# A nanobody against a DUF3316 domain-containing protein

The target is a DUF3316 domain-containing protein from uncultured Psychromonas sp.

Target sequence: MRMTTIKTALIASTMAILSTQAFASNTTTHQATRVVPTADMTSKAAAYDLAFDKLAILKTASPTELNNDLGRVAVNYPNSVELNDGAYITVAEKMNANGNTVYTGLVNVSVTFDMAD

Starting nanobody, numbered sequentially rather than by an antibody scheme: QVQLVESGGGLVQAGGSLRLSCGASGTISSLNSMGWYRQASGKQRELVASIVNSGSTLYADSVKGRFTISRDNAKNTVYLQMNSLKPEDTAVYYCKASEWEGDYRHTYWGQGTQVTVSS

A model of the two together, with the target as the first chain:
Amino acid sequence: MRMTTIKTALIASTMAILSTQAFASNTTTHQATRVVPTADMTSKAAAYDLAFDKLAILKTASPTELNNDLGRVAVNYPNSVELNDGAYITVAEKMNANGNTVYTGLVNVSVTFDMAD
Amino acid sequence: QVQLVESGGGLVQAGGSLRLSCGASGTISSLNSMGWYRQASGKQRELVASIVNSGSTLYADSVKGRFTISRDNAKNTVYLQMNSLKPEDTAVYYCKASEWEGDYRHTYWGQGTQVTVSS
Repeated sequence: MRMTTIKTALIASTMAILSTQAFASNTTTHQATRVVPTADMTSKAAAYDLAFDKLAILKTASPTELNNDLGRVAVNYPNSVELNDGAYITVAEKMNANGNTVYTGLVNVSVTFDMAD
Repeated sequence: QVQLVESGGGLVQAGGSLRLSCGASGTISSLNSMGWYRQASGKQRELVASIVNSGSTLYADSVKGRFTISRDNAKNTVYLQMNSLKPEDTAVYYCKASEWEGDYRHTYWGQGTQVTVSS
């Protein structure tokens, strides 16, 4: 949609009235995905349990706590962050530098948040 | 088949401390995760703290720095030390434990213990 304002100011304009103009929103809604890792564990069961508990924390976090836990996805409007449905847990099996197998729990989430235009 | 029994709840003034205990009994092979949830009146049950058998812990942001979770693996017991208590900590506190049998996960809950923090 094109901005239709003109005028006036033209003129010079920088008038903010416009906003504005017209009809542009001052914010837009965005989504992002994030993967939140747990500490490395020596068993897959421990990695799943720790990730499940981390997801439980995210599900009851305030919007600003959620934003902080997810790397500040929303800079301008941290209170706008909401956790979407459909979160899930995976576990990554890795070999560390010492040659031992370790497991990282991975909490896979998506969030909705607002940004300034 | 695991039974969890909480103890240590009660009435305390703001700024005070309580220590909760939760003992597991029954047929136990290996408890991987133990932890504490709480539910205040009219709110959803929320995780407070958890600890896995290797000692790694998680805390809700609202309790970090004030609450400490620990466990005694030999006794299958988890503890929650609650310091600097606030009226907002008033809730029923539930013990939770998980145990894996192969790829099958079992979750157990206690009946809860009331914690009331008066201002």

All structures and binding changes here are computed predictions, not laboratory measurements.

## The target helix from A45 to I57

The first variant is W100->Y, in CDR3. The tryptophan lies against target A45, Y48 and D49 and hydrogen-bonds to D49. Once the swap is introduced, the nanobody becomes a weaker binder in the prediction. Tyrosine still meets A45 and D49 but loses Y48 and the hydrogen bond, suggesting that the indole's breadth and NH group both count.

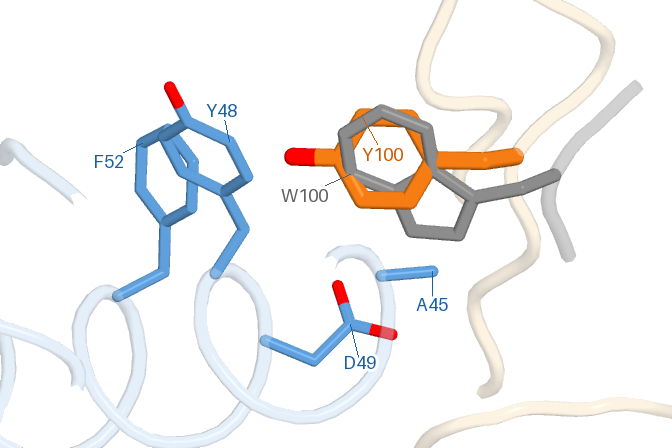
W100->Y beside target A45, Y48, D49 and F52, with the old side chain gray, the new one orange and target residues blue. Dashes in these pictures mark polar contacts in a single prediction; the text goes by what most predictions agree on, which may be fewer bonds.

S50->R replaces a CDR2 serine that sits against target D53 and hydrogen-bonds to it. Relative to the parent sequence, the predicted interaction is far weaker. The complex cannot be modelled reliably. Arginine would complement an aspartate in charge, but there is probably no room for it.

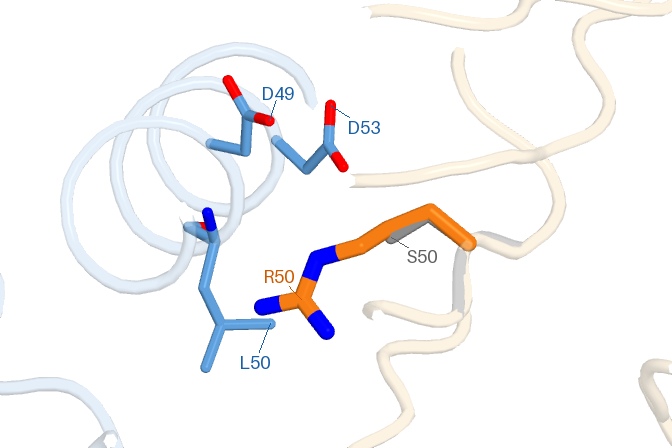
S50->R laid onto the parent's pose, with target D49, L50 and D53.

L58->Q changes a CDR2 leucine resting on target L50, D53 and K54. With this swap, the nanobody is expected to bind much less avidly. Glutamine keeps L50 and K54 and hydrogen-bonds to the L50 backbone, but gives up D53. The new bond apparently cannot repay the loss of a nonpolar side chain.

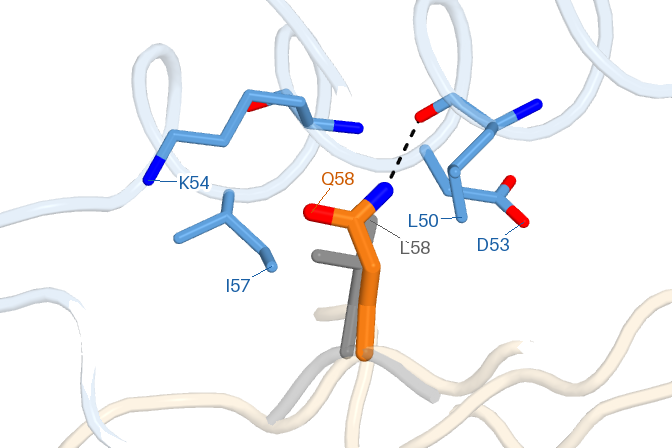
L58->Q with target L50, D53, K54 and I57.

## Around target M41 and the start of the helix

V52->T alters a CDR2 valine that only grazes target M41 and A46. The modelled nanobody becomes neither a tighter nor a weaker binder. Threonine touches target L50, and framework L47 picks up target A56, to no evident benefit. The two side chains are nearly the same shape, which may explain the indifference.

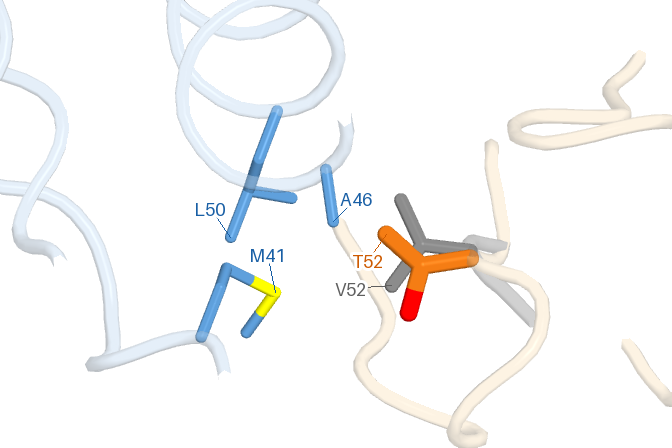
V52->T with target M41, A46 and L50.

N32->Y, in CDR1, replaces an asparagine lying against target A45. The swap makes the computed interaction weaker than the parent's. Tyrosine touches A45 too, so the larger ring finds no new partner, but the contacts do not explain the loss.

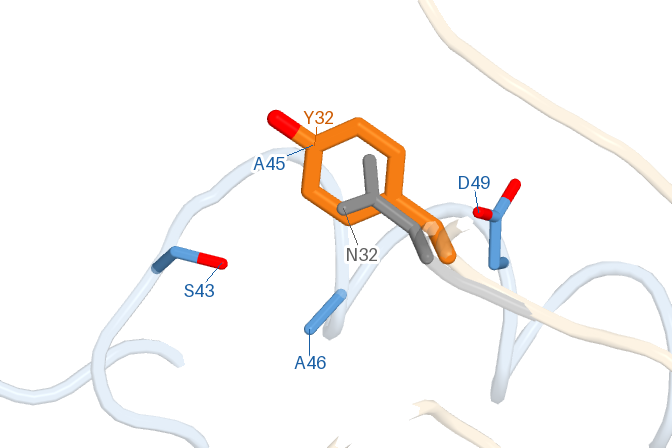
N32->Y with target S43, A45, A46 and D49.

S56->I changes a CDR2 serine in contact with target M41. The nanobody is predicted to bind more avidly, and this variant becomes the parent sequence. Isoleucine keeps M41, plausibly offering the methionine a better hydrophobic surface. Hydrogen bonds also appear from binder S33 to target D49 and from binder Y37 to target D53, so the gain may not be purely local.

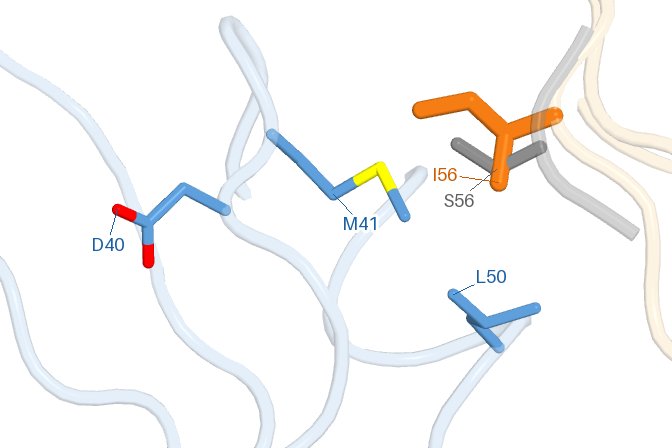
S56->I with target D40, M41 and L50.

S54->E comes at a CDR2 position with no consistent target contact. Once it is introduced, the nanobody becomes a tighter binder in the model, and the swap is carried forward alongside I56. Glutamate reaches target M41 and T42 and hydrogen-bonds to both the backbone and side chain of T42, probably anchoring this loop. The neighbours adjust: binder I56 gains target L50, binder S33 shifts its hydrogen bond from D49 to D53, and the bond from Y37 disappears.

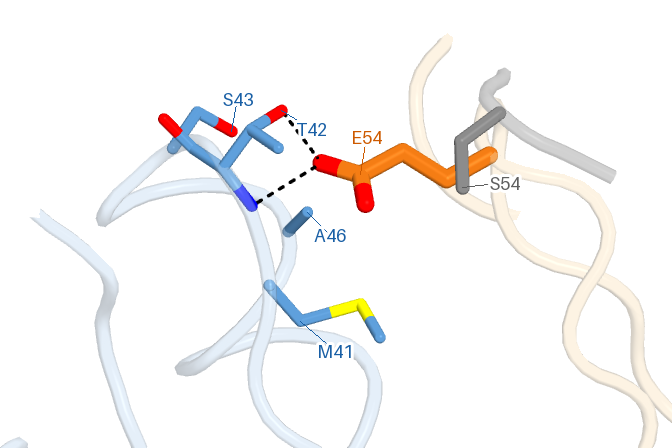
S54->E with target M41, T42, S43 and A46.

## The helix face around D49 and D53

W100->K removes the indole that covers target A45, Y48 and D49 and hydrogen-bonds to D49. Relative to the parent sequence, the predicted interaction is far weaker. Lysine merely brushes A45 and makes no salt bridge with D49, while binder N32 and S33 also lose contacts. A flexible positive charge seems a poor substitute for a broad ring, even beside an acid.

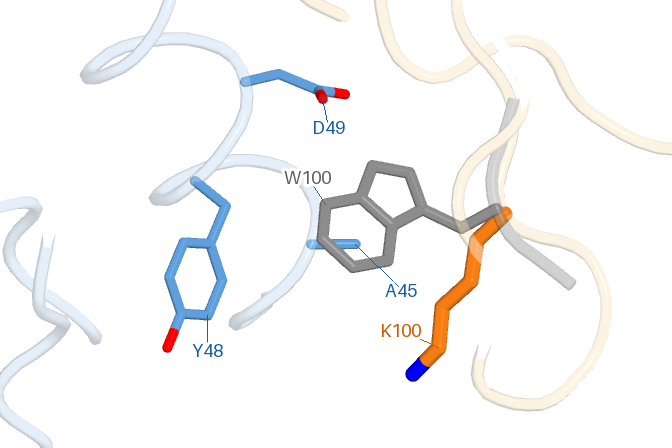
W100->K with target A45, Y48 and D49.

Y59->K changes a CDR2 tyrosine at the very edge of target I57. The nanobody is expected to bind about as before. Lysine makes equally little contact, so this side chain probably contributes little.

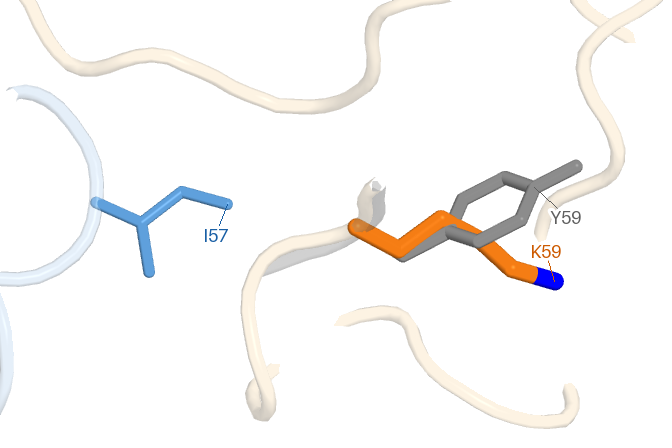
Y59->K with target I57.

L58->I rearranges the leucine, which in this parent contacts target L50, D53, K54 and I57. The modelled binder is neither tighter nor weaker, and leucine stays. Isoleucine keeps the same partners. Taken with the glutamine result, this suggests that nonpolar character matters more here than the position of the branch.

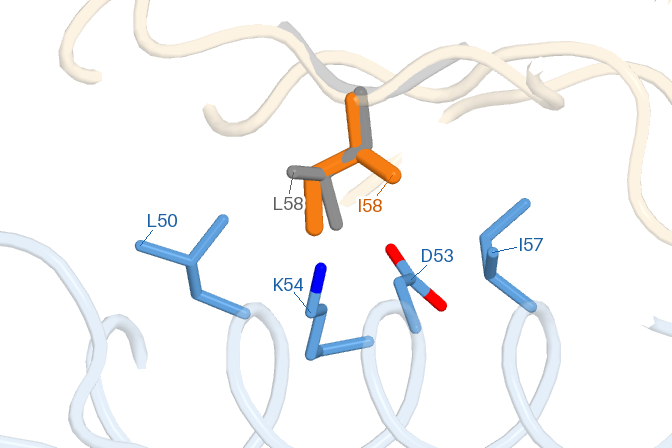
L58->I with target L50, D53, K54 and I57.

W100->F puts a simple phenyl ring in place of the tryptophan against target A45, Y48 and D49. The computed interaction is weaker than the parent's. Phenylalanine retains only A45 and cannot donate a hydrogen bond to D49. Both smaller aromatics cost less than lysine, so a ring seems to do part of the job, with the indole needed for the rest.

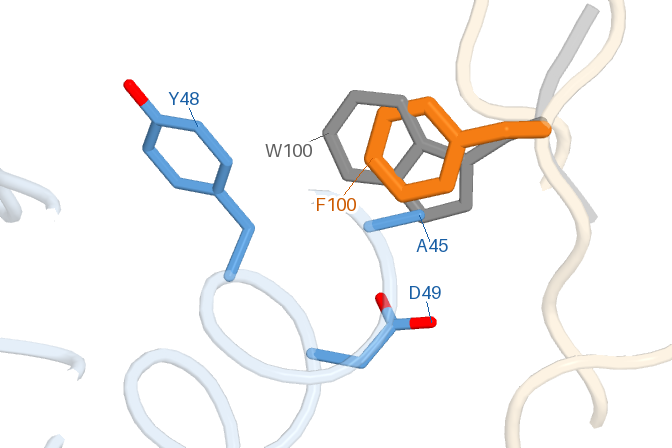
W100->F with target A45, Y48 and D49.

K96->D reverses the charge of a CDR3 lysine that formed a salt bridge with target D53 at the start, but now only skims F52 and D53. The nanobody is predicted to bind much as before. Aspartate has no stable target contact, and binder N32 loses several of its own. The short acid may stay far enough from D53 to escape repulsion.

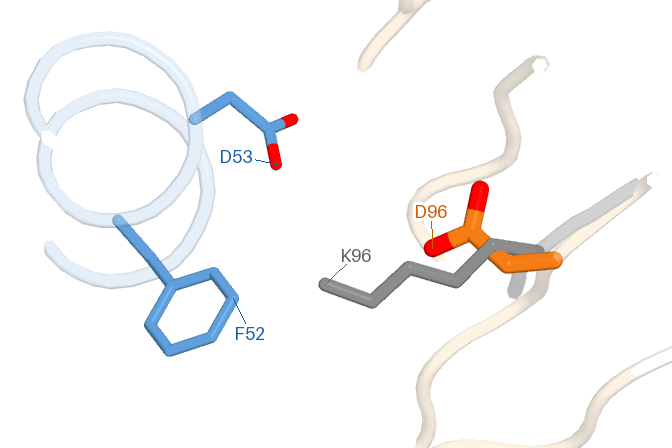
K96->D with target F52 and D53.

R105->N replaces a CDR3 arginine that forms a salt bridge with target D49 and lies against F52. Once the swap is made, the nanobody becomes a far weaker binder in the prediction. Asparagine hardly reaches D49 and loses F52. Charge and length go together here, and either or both could account for the drop.

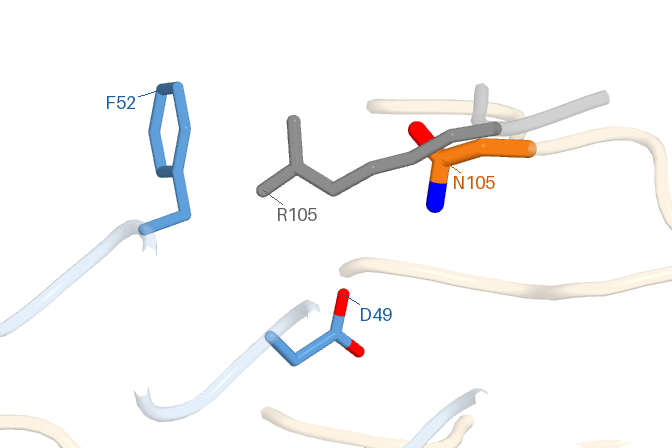
R105->N with target D49 and F52.

K96->R keeps the positive charge on the side chain skimming target F52 and D53. Relative to the parent sequence, the modelled interaction is neither stronger nor weaker, so lysine is retained. Arginine does form a salt bridge with D53. Since aspartate is tolerated too, charge at this position appears to matter little.

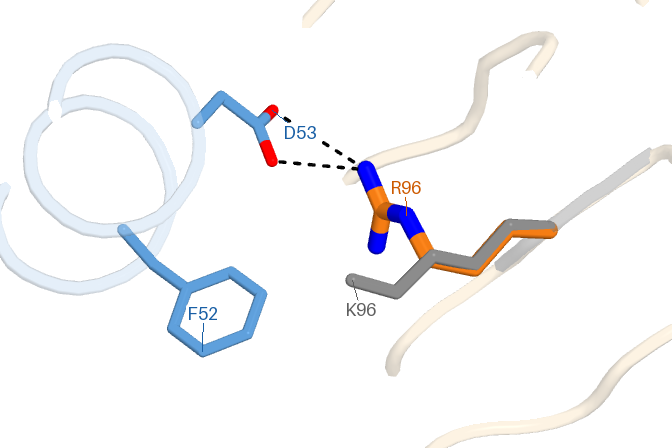
K96->R with target F52 and D53.

S50->Q lengthens the serine that hydrogen-bonds to target D53. With this swap, the nanobody is expected to bind far less avidly. As with arginine, no reliable docked arrangement emerges. A neutral side chain and a charged one fare alike, pointing to size as the likely problem.

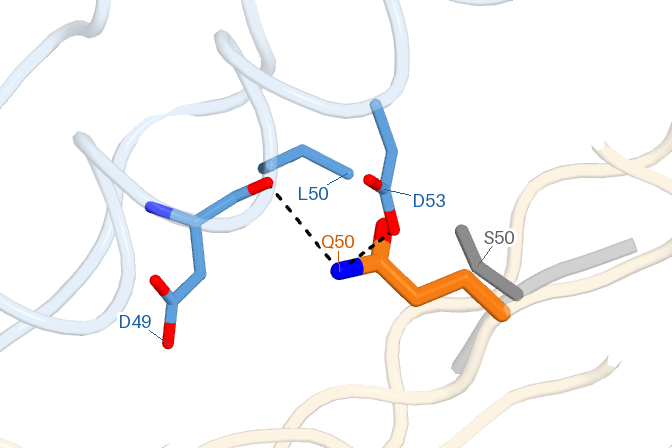
S50->Q laid onto the parent's pose, with target D49, L50 and D53.

## CDR2 and the target's M41 loop

V52->S trims the valine, which in this parent rests against target L50. The predicted binder becomes tighter, and the variant is the new parent sequence. Serine gives up L50 and only grazes M41, so new contacts do not explain the gain. A smaller, unbranched residue may let CDR2 settle better, although the neutral threonine result came from a different parent.

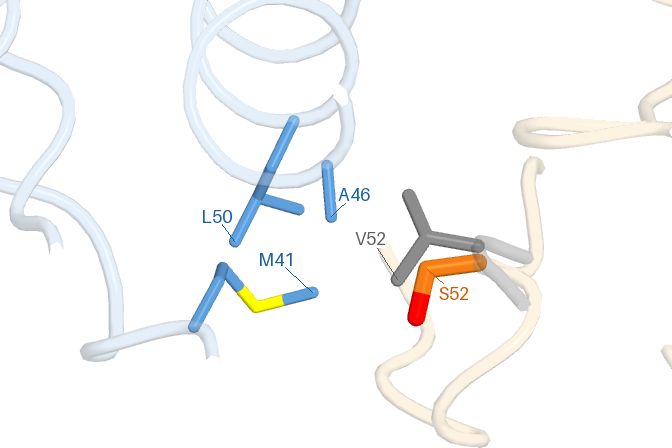
V52->S with target M41, A46 and L50.

E54->L replaces the glutamate that contacts target M41 and T42 and hydrogen-bonds to T42. Relative to the parent sequence, the computed interaction is weaker, and glutamate stays. Leucine keeps M41 but loses T42 entirely, supporting the idea that the hydrogen bonds are what make glutamate useful.

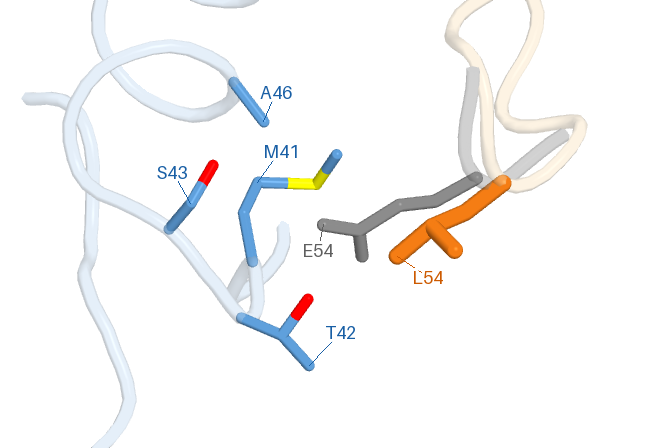
E54->L with target M41, T42, S43 and A46.

## The resulting complex

The best design carries S56->I, S54->E and V52->S, all in CDR2. It is predicted to bind far better than the starting nanobody, and its interface is modelled with confidence.

Final sequence: QVQLVESGGGLVQAGGSLRLSCGASGTISSLNSMGWYRQASGKQRELVASISNEGITLYADSVKGRFTISRDNAKNTVYLQMNSLKPEDTAVYYCKASEWEGDYRHTYWGQGTQVTVSS

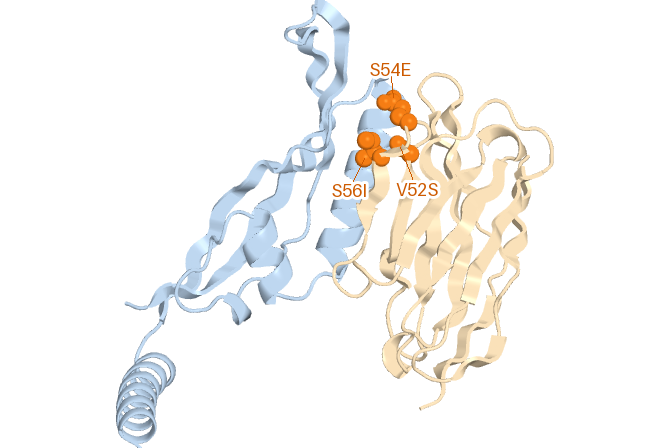
The whole final complex, with the target pale blue, the binder pale orange and the side chains that differ from the start as orange spheres.

## What this target wants

The predictions favor a binder that meets the helix's two acids, D49 and D53, with well-fitted partners while covering the nonpolar surface around them. At target D49, that means tryptophan at binder position 100, reaching A45 and Y48, and arginine at 105, reaching F52. At target D53 it means a small hydrogen-bonding residue, serine, at binder position 50. Leucine or isoleucine at binder 58 suits the patch from target L50 to I57.

Toward the target loop, the predictions favor a hydrophobic isoleucine at binder 56 against M41, a glutamate at 54 to accept hydrogen bonds from T42, and a small serine at 52. Binder positions 59 and 96 tolerate the changes tried.

The models argue against long side chains at binder 50, smaller rings or lysine at 100, a short neutral residue at 105, a polar amide at 58, tyrosine at 32 and leucine at 54. Above all, they discourage adding positive charge simply because the helix is acidic: none of the swaps to lysine or arginine improves predicted binding.